# Side-chain replacements in a minibinder against a Bacteroidales glycerophosphodiester phosphodiesterase family protein

The binder covers a surface of loops and helices on its target, a glycerophosphodiester phosphodiesterase family protein from Bacteroidales. This surface mixes charged and polar groups with exposed hydrophobic side chains. All complexes described here are computer models, and every binding outcome is predicted from them rather than measured.

Target sequence: MNRYLINILLFFAATAYGQQNRMDFLLDKLNDGGKSDYVMIIAHRGDWRNAPENSLQAYQSCIDAGFDGIEIDVQMTKDSVIVMMHDKTIDRTTTGKGKVSDYTLAELKELYLRSPIGVVTRQKIPTLDEVLEMAKGKILIQVDKWQPVKEKVIEVAKQHGCMNQIILRGTKNSKQVIEEYGKFPEGLIYIPVLVCKGDGDNEKLDDFMDNIKTSVISLSFKRDDFPVINRAKEIKGRGFRIWYNSLWADFNGGHDDELAMDDPENSYGWLLQKGANIIFSDHPFLLDAYLKKIGRR

Starting binder, 87 residues: MSKDTLYTLGSQFFWFLALARTGEVPPNAFDYDKYGDLTEEEMFEKFKEFMKEFFKKNGKPPLSDEELRELFEKILKYAKQYNKLKE

Folding the sequences together gives this model.
Amino acid sequence: MNRYLINILLFFAATAYGQQNRMDFLLDKLNDGGKSDYVMIIAHRGDWRNAPENSLQAYQSCIDAGFDGIEIDVQMTKDSVIVMMHDKTIDRTTTGKGKVSDYTLAELKELYLRSPIGVVTRQKIPTLDEVLEMAKGKILIQVDKWQPVKEKVIEVAKQHGCMNQIILRGTKNSKQVIEEYGKFPEGLIYIPVLVCKGDGDNEKLDDFMDNIKTSVISLSFKRDDFPVINRAKEIKGRGFRIWYNSLWADFNGGHDDELAMDDPENSYGWLLQKGANIIFSDHPFLLDAYLKKIGRR
Amino acid sequence: MSKDTLYTLGSQFFWFLALARTGEVPPNAFDYDKYGDLTEEEMFEKFKEFMKEFFKKNGKPPLSDEELRELFEKILKYAKQYNKLKE
Repeated sequence: MNRYLINILLFFAATAYGQQNRMDFLLDKLNDGGKSDYVMIIAHRGDWRNAPENSLQAYQSCIDAGFDGIEIDVQMTKDSVIVMMHDKTIDRTTTGKGKVSDYTLAELKELYLRSPIGVVTRQKIPTLDEVLEMAKGKILIQVDKWQPVKEKVIEVAKQHGCMNQIILRGTKNSKQVIEEYGKFPEGLIYIPVLVCKGDGDNEKLDDFMDNIKTSVISLSFKRDDFPVINRAKEIKGRGFRIWYNSLWADFNGGHDDELAMDDPENSYGWLLQKGANIIFSDHPFLLDAYLKKIGRR
Repeated sequence: MSKDTLYTLGSQFFWFLALARTGEVPPNAFDYDKYGDLTEEEMFEKFKEFMKEFFKKNGKPPLSDEELRELFEKILKYAKQYNKLKE
């Protein structure tokens, strides 16, 4: 019997089991309708306070911290490569200037990302291919700015076998989703977002719950008194998790990350009381510590 | 300086402090249990060095020790809050 071959097979089995176990956990929680007490954390642009935003380092830090998802921002190069960049231009976060679409990938790879305090680093602008290679089987990936490049995002996700890790979010009603985006590939996760306006909110929420194939609904509101926010028990009772954005006051009626820096109970605690069980945050470590303190992670 | 900018500077300060003292960085840099043998005054002296380099690299005039202490005390408050939640 070849002992070397046995050791190689045991190594690959243990590696594959660990990746499958993490992905099974993430998908189980995402699809559990909030029945467990577990609250999922999505990190905006990765761990950008400790590494350049939208860098491989920022994403790896989130994987290492055990967060449930990262949000990434996509742009496309002149030579049709998807890269990680929030702005249409590269000026704010790199050593270069101008539009992403004016550069080839090779030209962008000559540049360096800036740290969160503006210092030039050795980190380079990642491609979607590099992100998926790193993150496969390890974390959920919410892709922002996907609409103009949807087909290319899907193509790259297929090539890496990462379709069940991809989250797209949008504000369109069920008819518009079909007409504008068509049928999403099997495994791809689509999350409808209700931007609360008052009139029509109930009808739009009902449409999402009745007609969009998803396990998650997102609520976004400039004020905390829209009546539809109080339908959280119904939303969960129908088998959905509820995604709240804690980034800035306009998404959560003032119960945001900035308030949480001083008073997490009246920010994150308020969102939890209103049914939040997926929170999208710029302060994932603060959020994680709060949730653990109260037994929700 | 905005609260968010100050929080980010604080995270970077503790990140560099952890690296310099231990060669490792905790997942959240505000987890300063790894620096628990430094007094707050010793940390403040390190913070002054950090801020001097930050302003120099960004072409900005230096702050007074009094101004730097005010910023440091706010940053330390954020770190203490994080560590209290971990208890």

Binder helix 1 runs across target R49, N50, P116 and I117, and its beginning meets target E258, M261 and D262. The binder loop after it approaches target F285, helix 2 reaches target I117, and helix 3 lies against target M261, A289 and Y290. Each round modifies the current lead, initially the starting binder, and is compared with it.

Round 1. P27→K in the loop and K57→E in helix 2 give a poorer predicted binder. P27 packs against target F285, whereas lysine only grazes that ring and target D47, N50 and D64, forming no salt bridge. Position 57 brushes target V119 with either charge. The lost ring packing is a plausible cause, and the starting binder remains the lead.

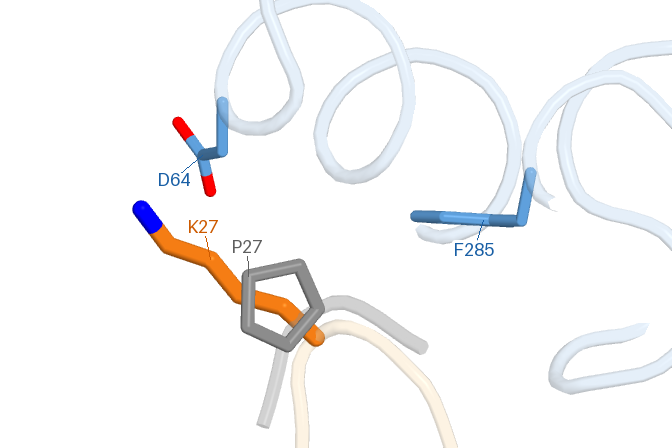
P27→K near target D64 and F285, with the old side chain gray, the new one orange and target residues blue. In every panel, a dashed line is a polar contact in that particular model; the discussion ignores those that don't recur across predictions.

Round 2. With K3→R in helix 1 and L85→F in helix 3, the design is predicted to bind far more weakly. K3 packs on target E258 and M261, hydrogen-bonds to the E258 backbone and forms a salt bridge with target D262. Arginine keeps only the E258 packing, despite its positive charge. F85 adds target P264 and L286 to leucine's contacts with A289 and Y290, but binder T8 loses its hydrogen bond to target R49. The extra packing apparently cannot offset the losses, and both replacements are dropped.

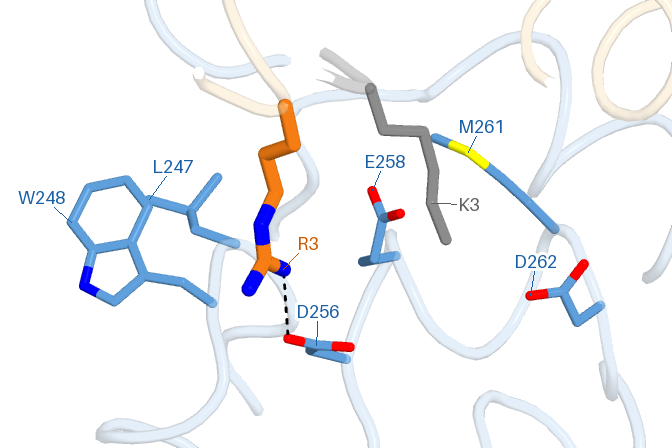
K3→R with target E258, M261, D262 and nearby residues.

Round 3. D4→S in helix 1 and F54→Y in helix 2 together outperform the lead in silico. Aspartate's salt bridge with target R49 gives way to hydrogen bonds from both the side chain and backbone of S4. Y54 packs on target I117 as phenylalanine does, and binder L85 gains contact with target K293. A small hydroxyl may fit beside R49 better than a carboxylate, although neither replacement is tested alone. Both enter the new lead.

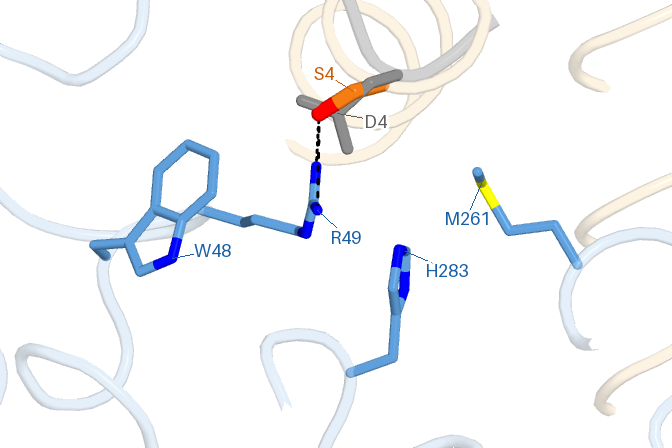
D4→S with target W48, R49, M261 and H283.

Round 4. The calculation strongly disfavors Y7→W in helix 1 paired with G36→K in a loop. Y7 rests against target R49, M261 and H283. Tryptophan exchanges H283 for target W48, and binder K3 loses its hydrogen bond to the target E258 backbone. Position 36 has no stable target contact in either form. The larger ring may crowd the site, or removing glycine may strain the loop. The lead stands.

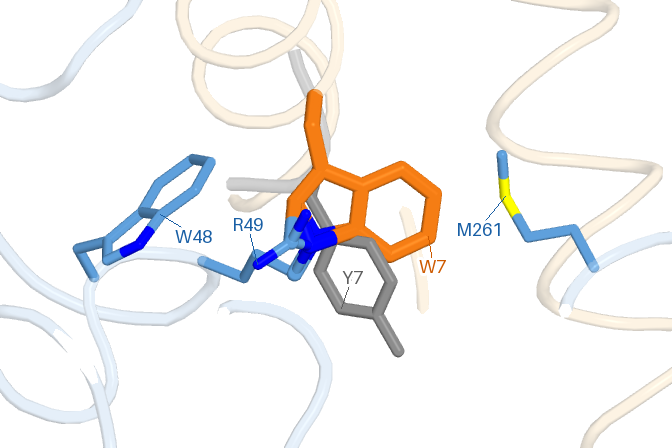
Y7→W with target W48, R49 and M261, the old binder superimposed on the new pose.

Round 5. T8→D in helix 1 and Y54→S in helix 2 yield a much poorer predicted binder, with no reliable placement on the target. In the lead, T8 hydrogen-bonds to target R49 and packs on P116, while Y54 covers target I117. Aspartate lacks threonine's methyl group and serine lacks the ring, so the pair probably strips nonpolar cover from this target loop. Neither is kept.

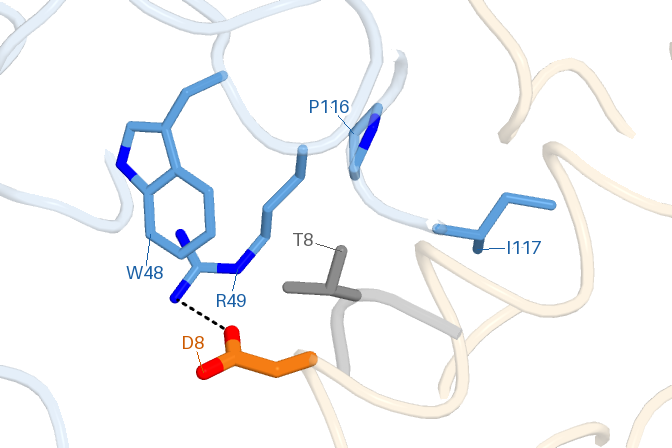
T8→D with target W48, R49, P116 and I117.

Round 6. A variant carrying S4→A in helix 1 and Q81→T in helix 3 is predicted to bind worse. Alanine has no hydroxyl and hardly reaches target R49. Q81 hydrogen-bonds to the backbones of target M261 and D262, whereas the shorter threonine keeps the M261 bond and packs on M261 and P264. Binder K3 also switches its salt bridge from target D262 to E258. The lost bonds at positions 4 and 81 may outweigh the gains, and the lead is retained.

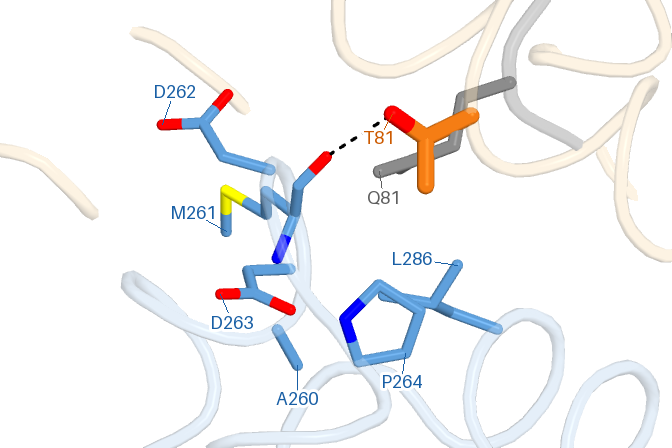
Q81→T with target M261, D262, P264 and their neighbors.

Round 7. P27→S in the loop, combined with F50→E in helix 2, underperforms by a wide margin in silico. The model finds no dependable binding arrangement. The original residues pack on target F285 and I117, respectively. Glutamate would put a charge against the isoleucine's hydrocarbon surface, and serine offers the ring little to pack against. Either could contribute, and both are discarded.

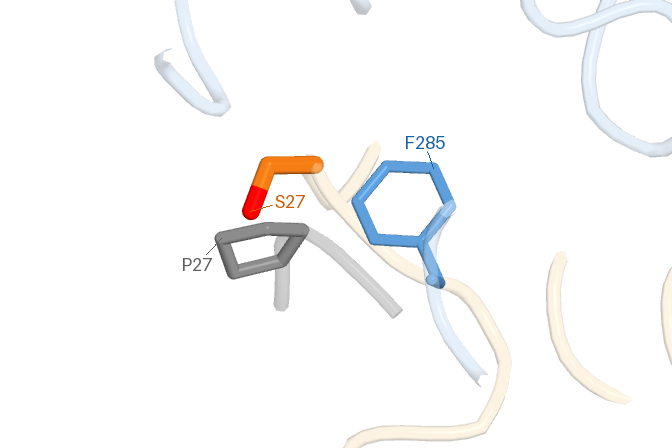
P27→S beside target F285.

Round 8. After S11→D in helix 1 and N28→L in the loop, predicted binding is far weaker. S11 hydrogen-bonds to target N50, but aspartate holds no lasting contact. L28 packs on target F285 just as asparagine does. The binder shifts, K3 loses target E258 and D262, and binder K60 comes near the like charge of target R114. A carboxylate may be a poor substitute for the hydroxyl at position 11. The lead is unchanged.

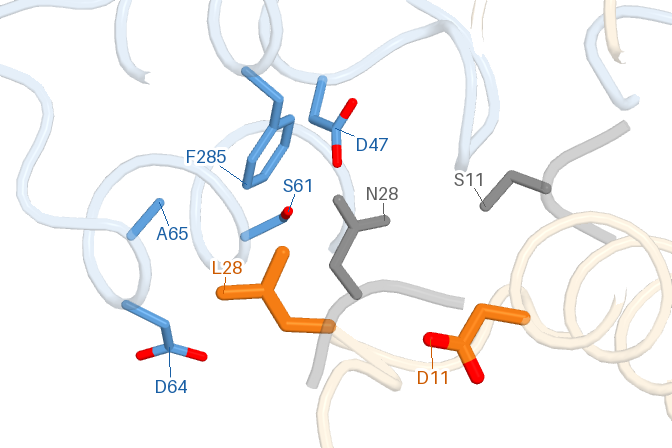
N28→L and S11→D with target D47, S61, D64, A65 and F285, the old binder overlaid on the new pose.

Round 9. S4→A in helix 1 with Y54→A in helix 2 is heavily disfavored by the calculation. A4 retains a backbone hydrogen bond to target R49 but cannot make the side-chain bond. A54 scarcely touches target I117. The decline exceeds that of round 6, which shares S4→A, suggesting that the ring at position 54 matters. The variant is set aside.

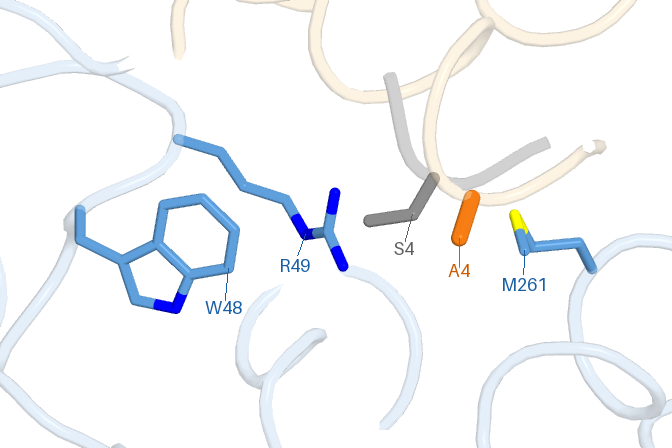
S4→A with target W48, R49 and M261.

Round 10. K3→Y in helix 1 and K84→D in helix 3 underperform the lead in silico. Tyrosine preserves the contacts with target E258 and M261 and adds H283, but being neutral it forfeits the salt bridge to target D262. Position 84 goes from slight contact with target K293 to a backbone hydrogen bond with it. The missing charge pair is the likelier cause, and neither replacement carries forward.

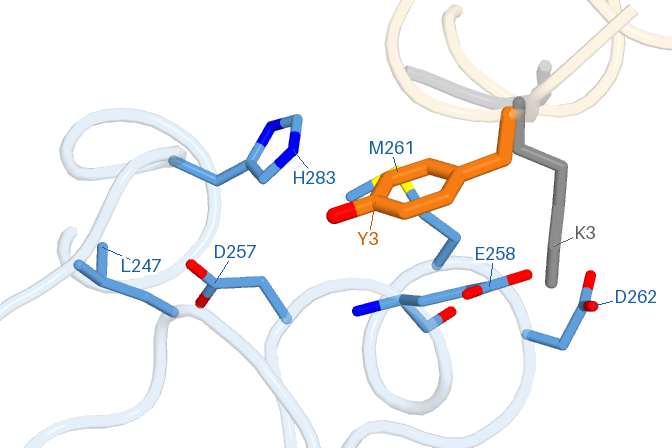
K3→Y with target E258, M261, D262, H283 and nearby residues.

Round 11. Introducing K3→S in helix 1 and L85→S in helix 3 produces a design predicted to bind much worse. S3 hydrogen-bonds to target E258 and D262 but supplies no salt bridge. S85 abandons leucine's packing on target A289, Y290 and K293. The binder moves, and its T8 and L9 lose their packing on target P116 and I117. Shortening both side chains probably loosens the overall fit, and the lead stays.

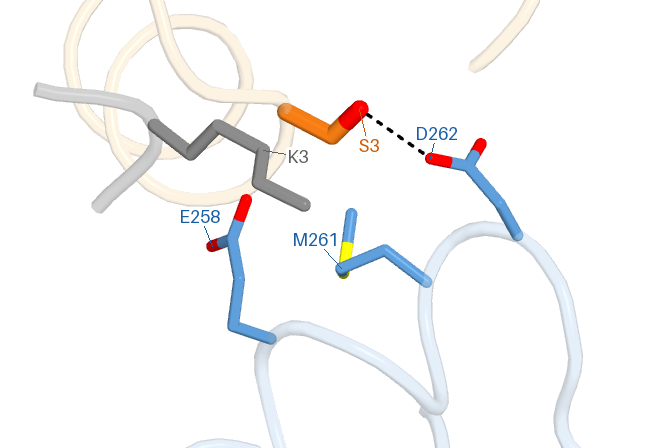
K3→S with target E258, M261 and D262.

Round 12. W15→I in helix 1 and P27→L in the loop give a better predicted binder. W15 has no persistent target contact in the current lead, whereas isoleucine packs on target N50. Leucine trades proline's contact with target F285 for packing on D64. Binder Q12 gains a hydrogen bond to the target N50 backbone, while L85 releases target K293. The aliphatic pair may seat helix 1 more snugly, and proline's F285 contact appears dispensable. Both replacements join the lead, their separate effects unresolved.

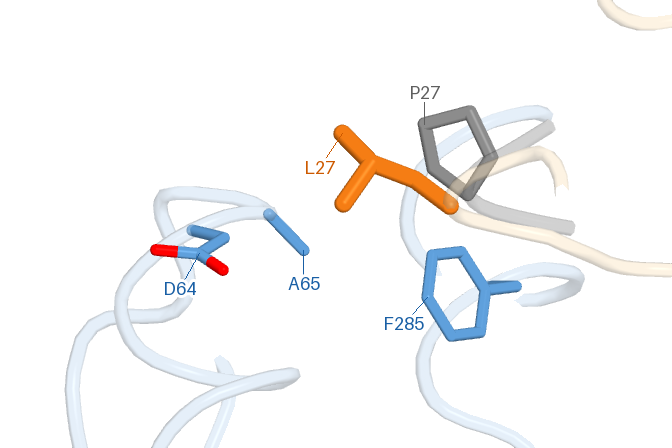
P27→L with target D64, A65 and F285.

Round 13. The pairing of Q12→F in helix 1 and L85→R in helix 3 is strongly disfavored by the calculation, which cannot place the binder with confidence. Q12 hydrogen-bonds to the backbones of target R49 and N50 while packing on P116 and I117. A phenyl ring cannot make those bonds. Arginine, meanwhile, brings bulk and charge to where leucine meets target A289 and Y290. Either mismatch could be responsible, and the lead is kept.

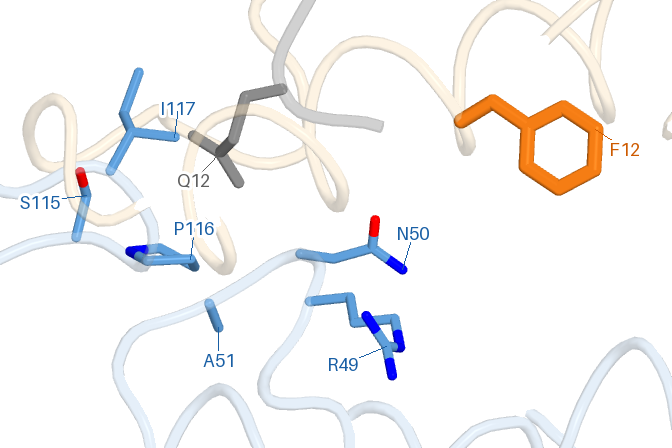
Q12→F with target R49, N50, P116, I117 and their neighbors, the variant superimposed on the earlier design's pose.

Round 14. With K3→A in helix 1 and Y54→R in helix 2, the variant is a far poorer predicted binder. Alanine still packs on target E258 and M261 but loses the D262 salt bridge. R54 fails to maintain contact with target I117, and binder L9 loses that residue too. Q12 also gives up its bond to the target N50 backbone. Two separate anchors seem weakened, and neither replacement is adopted.

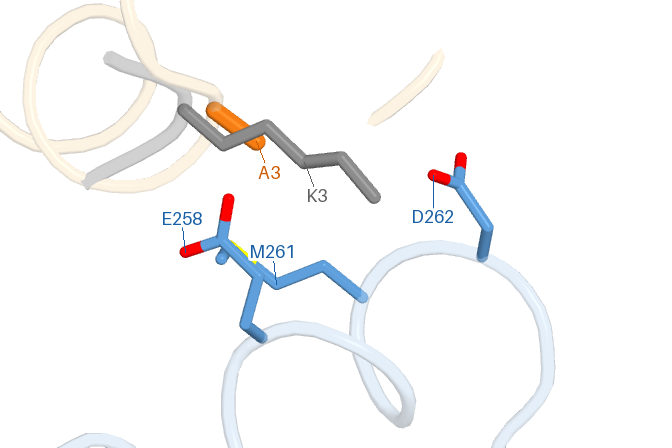
K3→A with target E258, M261 and D262.

Round 15. Q81→F and K84→D, both in helix 3, leave predicted binding about the same. Phenylalanine exchanges glutamine's hydrogen bond to the target M261 backbone for packing on M261, D262, P264 and L286. Position 84 only skims target K293 either way, and binder L9 loses target I117. Broader packing may compensate for the lost contacts, but the lead does not change.

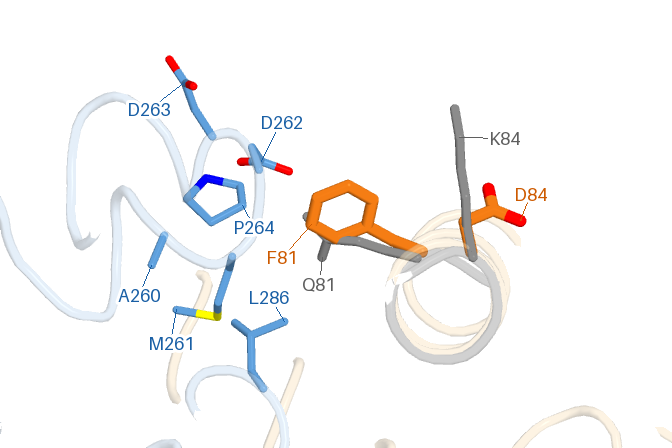
Q81→F and K84→D with target M261, D262, P264, L286 and nearby residues.

The best design overall comes from round 12 and carries D4→S, W15→I, P27→L and F54→Y. It is predicted to bind far better than the starting binder, and its interface is modeled with confidence.

Final binder: MSKSTLYTLGSQFFIFLALARTGEVPLNAFDYDKYGDLTEEEMFEKFKEFMKEYFKKNGKPPLSDEELRELFEKILKYAKQYNKLKE

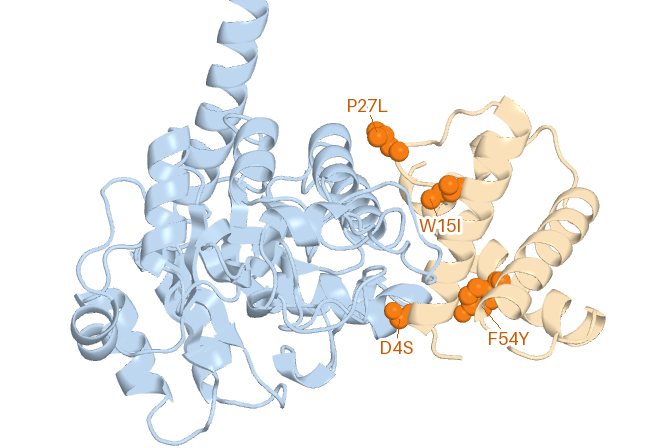
The final complex, with the target pale blue, the binder pale orange and the side chains that differ from the start as orange spheres.

Because replacements come in pairs, the preferences of single positions remain inferences. Along helix 1, the predictions favor lysine at position 3 to pair with target D262, and tyrosine at 7 against target R49, M261 and H283. They favor neutral hydrogen-bonding residues facing target R49 and N50, namely S4, T8, S11 and Q12. Every pair that removes an aspartate from this group improves in silico, and every pair that adds one declines, despite the positive charge of R49.

The predictions also favor aromatic rings at binder positions 50 and 54 over target I117, aliphatic residues at 15 and 27 beside target N50 and D64, and leucine at 85 on target A289 and Y290. Position 81 appears to accept glutamine or phenylalanine. The calculation disfavors variants that put small or charged residues at 50, 54 or 85, enlarge the ring at 7, or give up the lysine at 3 or the hydrogen bonds at 12.